# Mutating a minibinder against a Paenibacillus DUF2935 protein

The target, from a DUF2935 domain-containing protein of Paenibacillus: MEQTLFEHRFWLQILGDHARFIYNALAPVELKDIAIAHSYINQYDQLLGQARMNEVNNLAQINKQAYDLTANLREYKLNLLDRLLFGQIKIGLTPTFINHMLNELEEYFKILIVLLDGKPVHLNWKNKTLLCVWIPCYIITPAARQAGESN

The starting minibinder, 93 residues long: MSELAKELIEIIRDINDDAVEKAEDIVENSDDDEAERLFFNLIKDLFELEDDLHEIVLETSGLSDEDIDELFDINNKALRKIRMIQFDYFNNR

A model of the two together, with the target as the first chain:
Amino acid sequence: MEQTLFEHRFWLQILGDHARFIYNALAPVELKDIAIAHSYINQYDQLLGQARMNEVNNLAQINKQAYDLTANLREYKLNLLDRLLFGQIKIGLTPTFINHMLNELEEYFKILIVLLDGKPVHLNWKNKTLLCVWIPCYIITPAARQAGESN
Amino acid sequence: MSELAKELIEIIRDINDDAVEKAEDIVENSDDDEAERLFFNLIKDLFELEDDLHEIVLETSGLSDEDIDELFDINNKALRKIRMIQFDYFNNR
Repeated sequence: MEQTLFEHRFWLQILGDHARFIYNALAPVELKDIAIAHSYINQYDQLLGQARMNEVNNLAQINKQAYDLTANLREYKLNLLDRLLFGQIKIGLTPTFINHMLNELEEYFKILIVLLDGKPVHLNWKNKTLLCVWIPCYIITPAARQAGESN
Repeated sequence: MSELAKELIEIIRDINDDAVEKAEDIVENSDDDEAERLFFNLIKDLFELEDDLHEIVLETSGLSDEDIDELFDINNKALRKIRMIQFDYFNNR
């Protein structure tokens, strides 16, 4: 219980920072993506506020909301990376930078999957984030995107 | 371990240790609004350092897999320390 709330408070702040990186790096012409990034900032800040209220009775709701929000952000980041690789978005982030954000997101997402199954959380802070910048990982295909990072 | 790998690891460790010290300085010397901005920029700097590490690894011959793992491990551990310092600062306000 306390360990689970700690994980939420830790990771929700980090993913909110990811949305801020995207928001601040988007060229002014990218009005749609600016609005999307701003919405993720607000949603992560709101959920972080709920996690900080220290109300154990709402933990299942927080677990599900964090899972749904983070699944959506994951798909958005994968789409953003794809558009950046094909020159379809003006953003001051590199593909490698977006991969670093995806690796941090995946670490939280693994925890969220376990929480939705009702299993205890195991921390594995030795997770490596290196592999997503190799050429197979760097070039995200539609099939790999739909399957996630199961490779 | 080659002499080049040894020197590179020392340089990367020093840079990351300096980043952790910067995080500690933010906690000691900043109000909440300034701290938020400074942590944001510091985290961005560490992501950019990781980008630089990827380029260095691709351009440098003679690094073993263990040397490469050590380089990224140093950077990841520093990021985790800075993330924890940031978390403790704002969670205790």

The target site is mostly helical. It mixes aromatic side chains (F6, F10, F21, F97, W125) with polar and charged ones (Q13, D17, H18, R20, H100, E104), while loops contribute residues such as T94, L130 and W134.

Every structure and effect described here comes from a prediction model, and no binding has been measured. Each mutant is made from, and compared with, the best design so far, called the reference. Initially this is the starting design, which the model cannot place reliably on the target. Mutations always refer to the binder.

## L58K+R83T

Problem: Is L58K+R83T predicted to make the binder stick better?

Solution: No, predicted binding gets worse. Helix 2 gains a positive charge and helix 3 loses one. Neither design has a reliable placement, so contacts cannot explain the result.

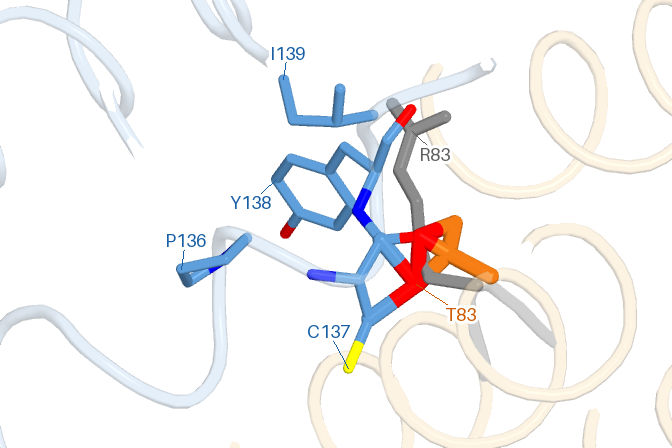
R83T near target P136, C137 and Y138, with the reference overlaid on the mutant's pose; the old side chain is gray, the new one orange and the target blue. These views use one predicted model apiece and draw its polar contacts as dashes; the discussion ignores those that don't recur across predictions.

## F40R+R83K

Problem: Does F40R+R83K favour binding or disfavour it?

Solution: It disfavours predicted binding. An aromatic ring on helix 2 gives way to a charge, while position 83 stays positive. F40R is the more drastic change, but the pair does not isolate it.

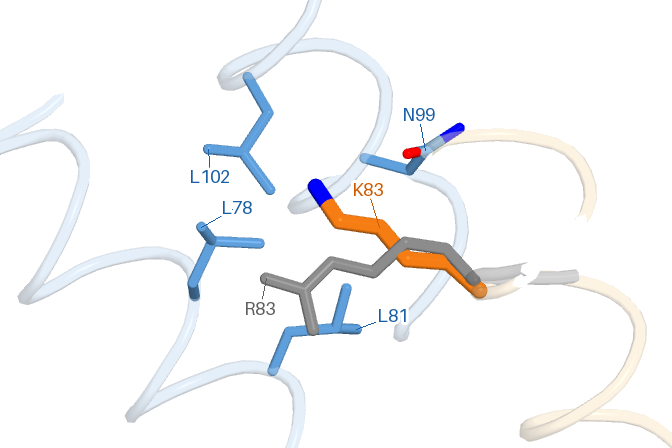
R83K near target L78, L81, N99 and L102, with the binders overlaid.

## F47R

Problem: Say whether F47R hurts or helps binding.

Solution: It hurts, in the model. This helix 2 position may prefer a ring to a flexible, charged chain, though there is no trustworthy complex to confirm that.

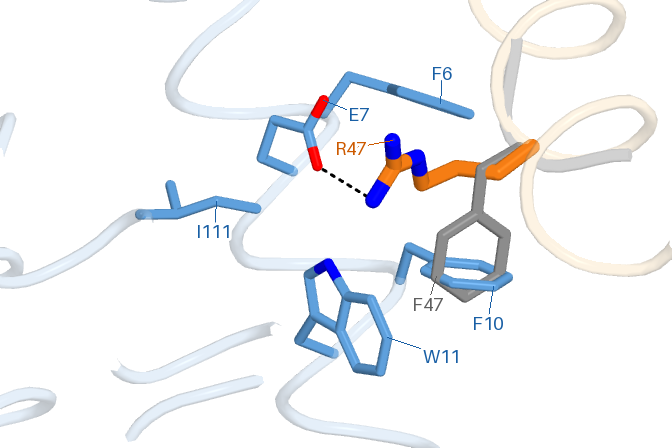
F47R near target F6, E7, F10 and W11, with the binders overlaid.

## F47H+D51E

Problem: How does F47H+D51E compare with the reference in predicted affinity?

Solution: It falls short. On helix 2, the ring at 47 becomes smaller and more polar, and the acid at 51 grows longer. The placement remains too uncertain to show which matters.

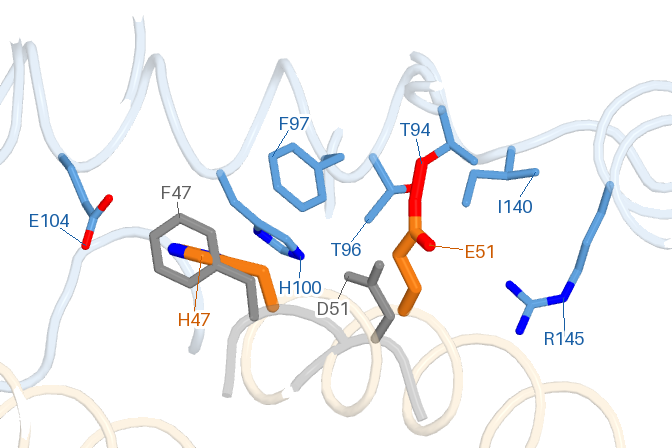
F47H+D51E near target T94, T96, F97, H100 and E104.

## D51L+R83M

Problem: Does D51L+R83M give a tighter predicted hold on the target?

Solution: No, modelled binding weakens. An acid on helix 2 and a base on helix 3 both become hydrophobic, so a greasier surface is apparently not enough to settle the binder.

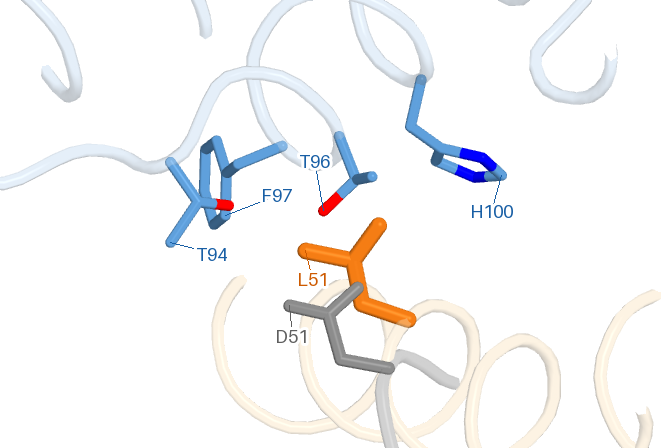
D51L near target T94, T96, F97 and H100.

## F40Q+R80W

Problem: Is binding favoured or disfavoured by F40Q+R80W?

Solution: It is predicted to be disfavoured. Helix 2 trades a ring for an amide, and helix 3 trades a charge for a bulky ring. No dependable contacts separate their effects.

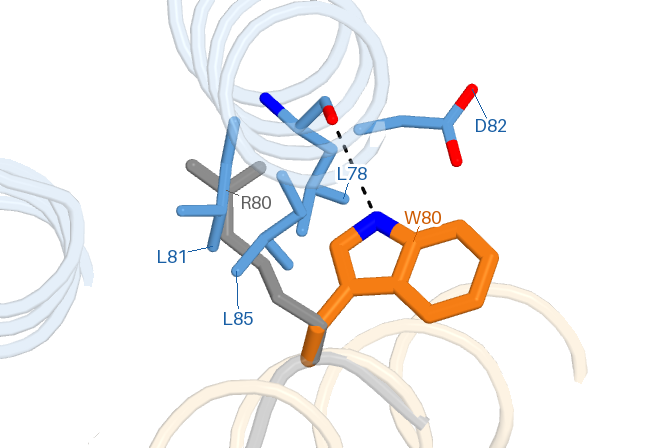
R80W near target L78, L81, D82 and L85, with the binders overlaid.

## I43D+F47L

Problem: Say whether I43D+F47L helps or hurts binding.

Solution: It hurts predicted binding. Both mutations trim hydrophobic surface from neighbouring turns of helix 2, a possible cost, although the binder's position is still unresolved.

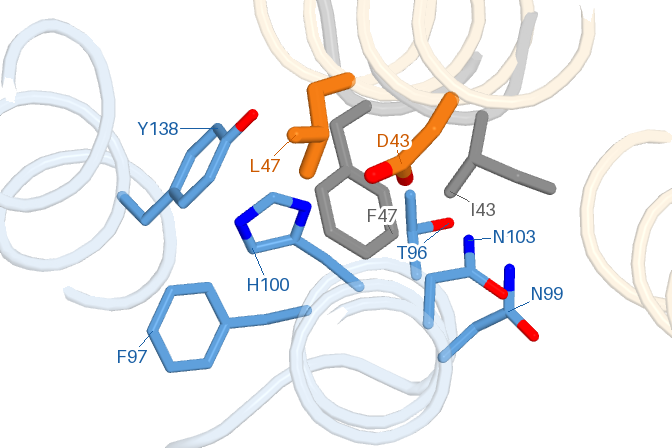
I43D+F47L near target T96, F97, H100 and N103, with the binders overlaid.

## F40V

Problem: How does F40V compare with the reference in predicted affinity?

Solution: It matches the reference closely and is not kept. Valine is smaller than phenylalanine but still hydrophobic, which may suffice in a binder that has no settled placement.

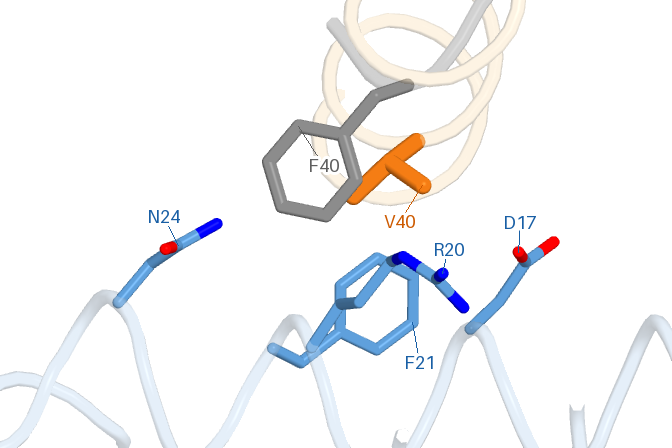
F40V near target D17, R20, F21 and N24.

## F40K

Problem: Is F40K expected to make the binder stick better?

Solution: No, it worsens predicted binding. Contacts offer no explanation, but the tolerated valine and the poorer arginine and glutamine mutants together suggest that position 40 prefers a hydrophobic side chain.

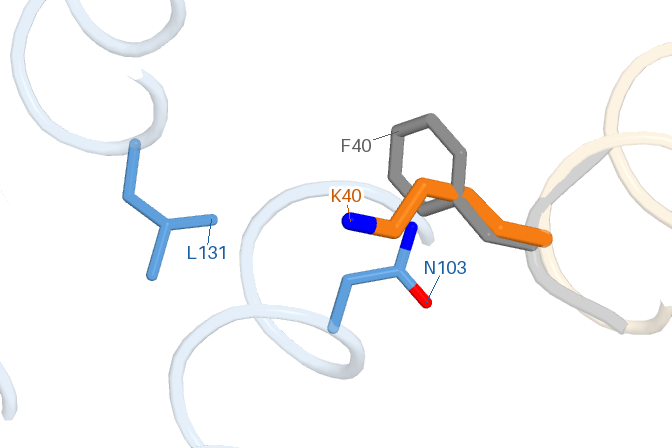
F40K near target N103 and L131, with the binders overlaid.

## E50I+Q86E

Problem: Does E50I+Q86E favour binding or disfavour it?

Solution: It disfavours it, by the model's estimate. A negative charge leaves helix 2 and another appears on helix 3. The complex is too uncertain to assign the loss to either.

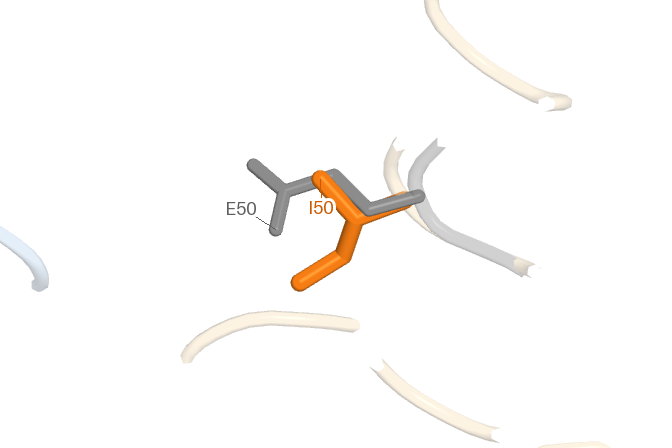
E50I with the binders overlaid and no target residue close enough to draw.

## F47Q+N76Y

Problem: Say whether F47Q+N76Y hurts or helps binding.

Solution: It is predicted to hurt, again without a reliable placement. Losing the ring at 47 is consistent with the earlier setbacks, but the bulky tyrosine on helix 3 could also contribute.

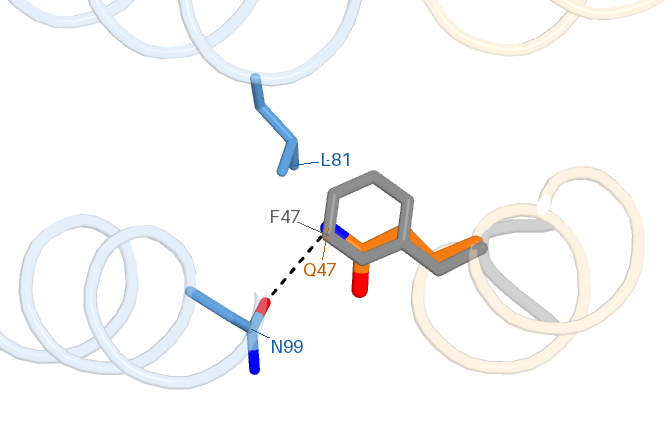
F47Q near target L81 and N99, with the binders overlaid.

## Q86R

Problem: How does Q86R compare with the reference in predicted affinity?

Solution: It far outperforms the reference and replaces it. The previously unsettled binder now sits in a defined position, with R86 on helix 3 resting against target Q13 and forming a salt bridge to target D17. Arginine supplies reach and a positive charge that glutamine lacks, and this pairing plausibly anchors the complex. That also fits the poorer mutant containing Q86E, which carries the opposite charge.

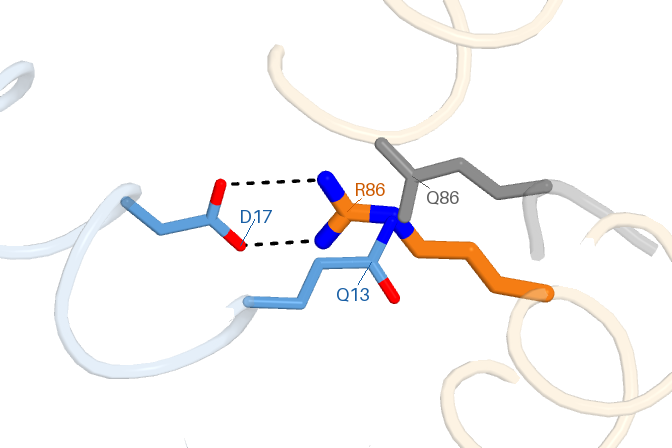
Q86R near target Q13 and D17.

## K44F+F47Y

Problem: With R86 in place, is K44F+F47Y predicted to make the binder stick better?

Solution: Yes, predicted binding improves, and both helix 2 mutations are carried forward. Binder K44 lies against target F21, whereas F44 reaches both F21 and F97, suiting this aromatic patch.

Binder F47 contacts target F97, H100 and M101. Y47 keeps F97 and H100, gives up M101, adds packing with target F21 and E104, and hydrogen-bonds to target H18 and E104. Tyrosine seems to fit because it retains the ring while offering a hydroxyl to polar neighbours. Neither mutation is tested alone, so the gain belongs to the pair.

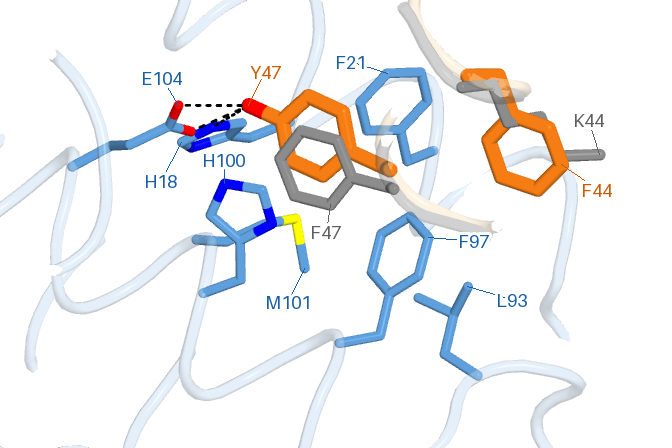
K44F+F47Y near target H18, F21, F97, H100 and E104.

## F40A+L58V

Problem: Is binding favoured or disfavoured by F40A+L58V?

Solution: It is strongly disfavoured in the model, and the reference stands. Binder F40 lies across target D17, R20 and F21, while A40 only grazes D17 and F21. Position 58 makes no consistent contact in either design.

The binder also shifts. Its I43, F44 and H54 pick up target F21, L93 and I140 respectively, but its Y47 loses packing with target E104 and its M84 leaves target F10. Alanine may be too small to support this end of helix 2, although an indirect effect of L58V cannot be excluded.

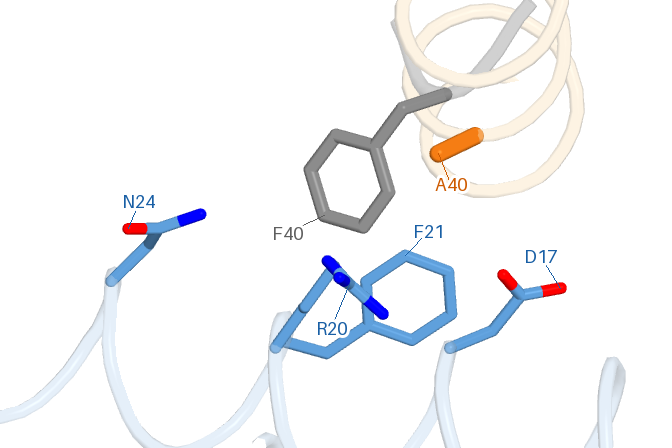
F40A near target D17, R20, F21 and N24.

## D69E+R80F

Problem: Say whether D69E+R80F helps or hurts binding.

Solution: It helps predicted binding, and both helix 3 mutations join the reference. Binder R80 only brushes target K126 and L130, whereas F80 settles against target W125, K128 and T129. A neutral ring can lie along tryptophan and the carbon chain of lysine without bringing like charges together. Position 69 has no lasting target contact before or after, so R80F is the likelier contributor, but no mutant isolates it.

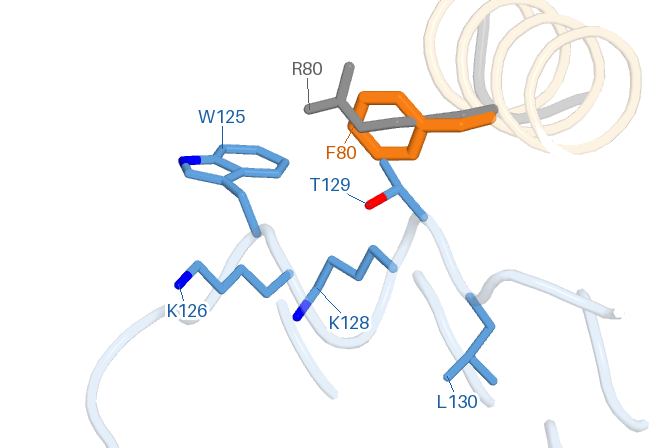
R80F near target W125, K126, K128, T129 and L130.

## Y47L+R86Q

Problem: How does Y47L+R86Q compare with the reference in predicted affinity?

Solution: It falls far short and is dropped. Binder L47 still meets target F21, F97 and H100, but loses the hydrogen bonds to H18 and E104 and the packing with E104. Binder Q86 still touches target Q13 but has no salt bridge to D17. A new contact between binder H54 and target C137 does not compensate. Since much of the packing survives, the lost polar interactions probably matter, in unknown proportions.

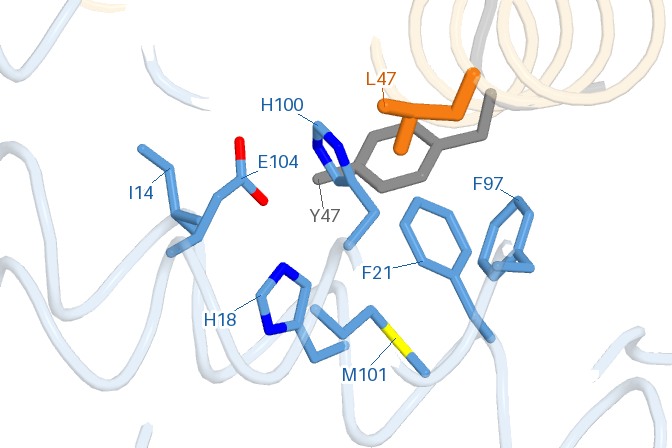
Y47L near target H18, F21, F97, H100 and E104.

## Y89F

Problem: Does Y89F give a tighter predicted hold on the target?

Solution: No, predicted binding stays roughly level, and the mutation is not kept. Neither ring at this helix 3 position engages the target consistently, which may be why the hydroxyl is dispensable. Binder R86 gains a hydrogen bond to target Q13 without evident benefit.

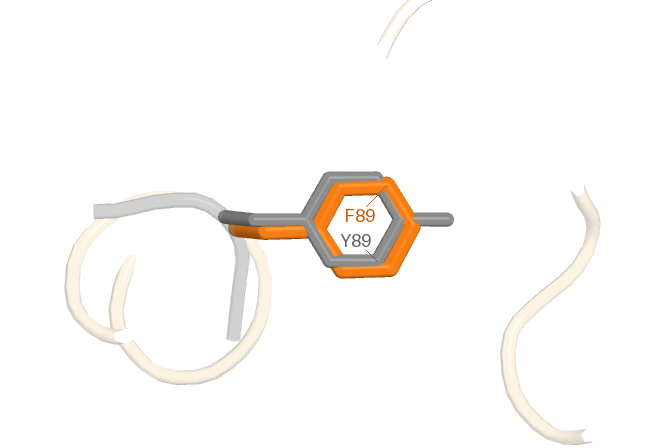
Y89F, with no target residue close enough to draw.

## The design with K44F+F47Y+D69E+R80F+Q86R

The best design overall, predicted to bind far better than the start and with a confidently modelled interface: MSELAKELIEIIRDINDDAVEKAEDIVENSDDDEAERLFFNLIFDLYELEDDLHEIVLETSGLSDEDIEELFDINNKALFKIRMIRFDYFNNR

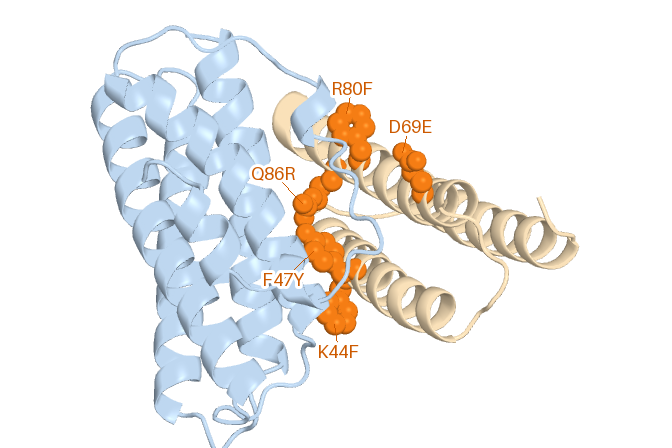
The final complex, with the target pale blue, the binder pale orange and side chains that differ from the start as orange spheres.

## What this target wants from a binder

The predictions favour aromatic packing combined with well-placed polar partners, presented by binder helices 2 and 3.

On helix 2, they favour tyrosine at 47, packing among the target's rings and hydrogen-bonding to its H18 and E104. Phenylalanines at 40 and 44 meet the patch around target F21. Further along, binder E50 hydrogen-bonds to target H100, binder D51 to target T94, T96 and the F97 backbone, and binder H54 rests against target T96 and W134.

On helix 3, the clearest preference is arginine at 86, opposite target D17. Binder R83 similarly pairs with target E104. Hydrophobic F80, M84 and F87 cover the region around target W125, F10 and F6, while binder N76 hydrogen-bonds to the backbone of target L130. Apart from R86, these helix 3 residues have not been varied singly.

The predictions argue against a positive charge at 40 or 47. With less certainty, because the mutations come in pairs, they also discourage alanine at 40, leucine or glutamine at 47, and an acid at 86. They show little to gain from removing the hydroxyl at 89, which lies outside the modelled interface.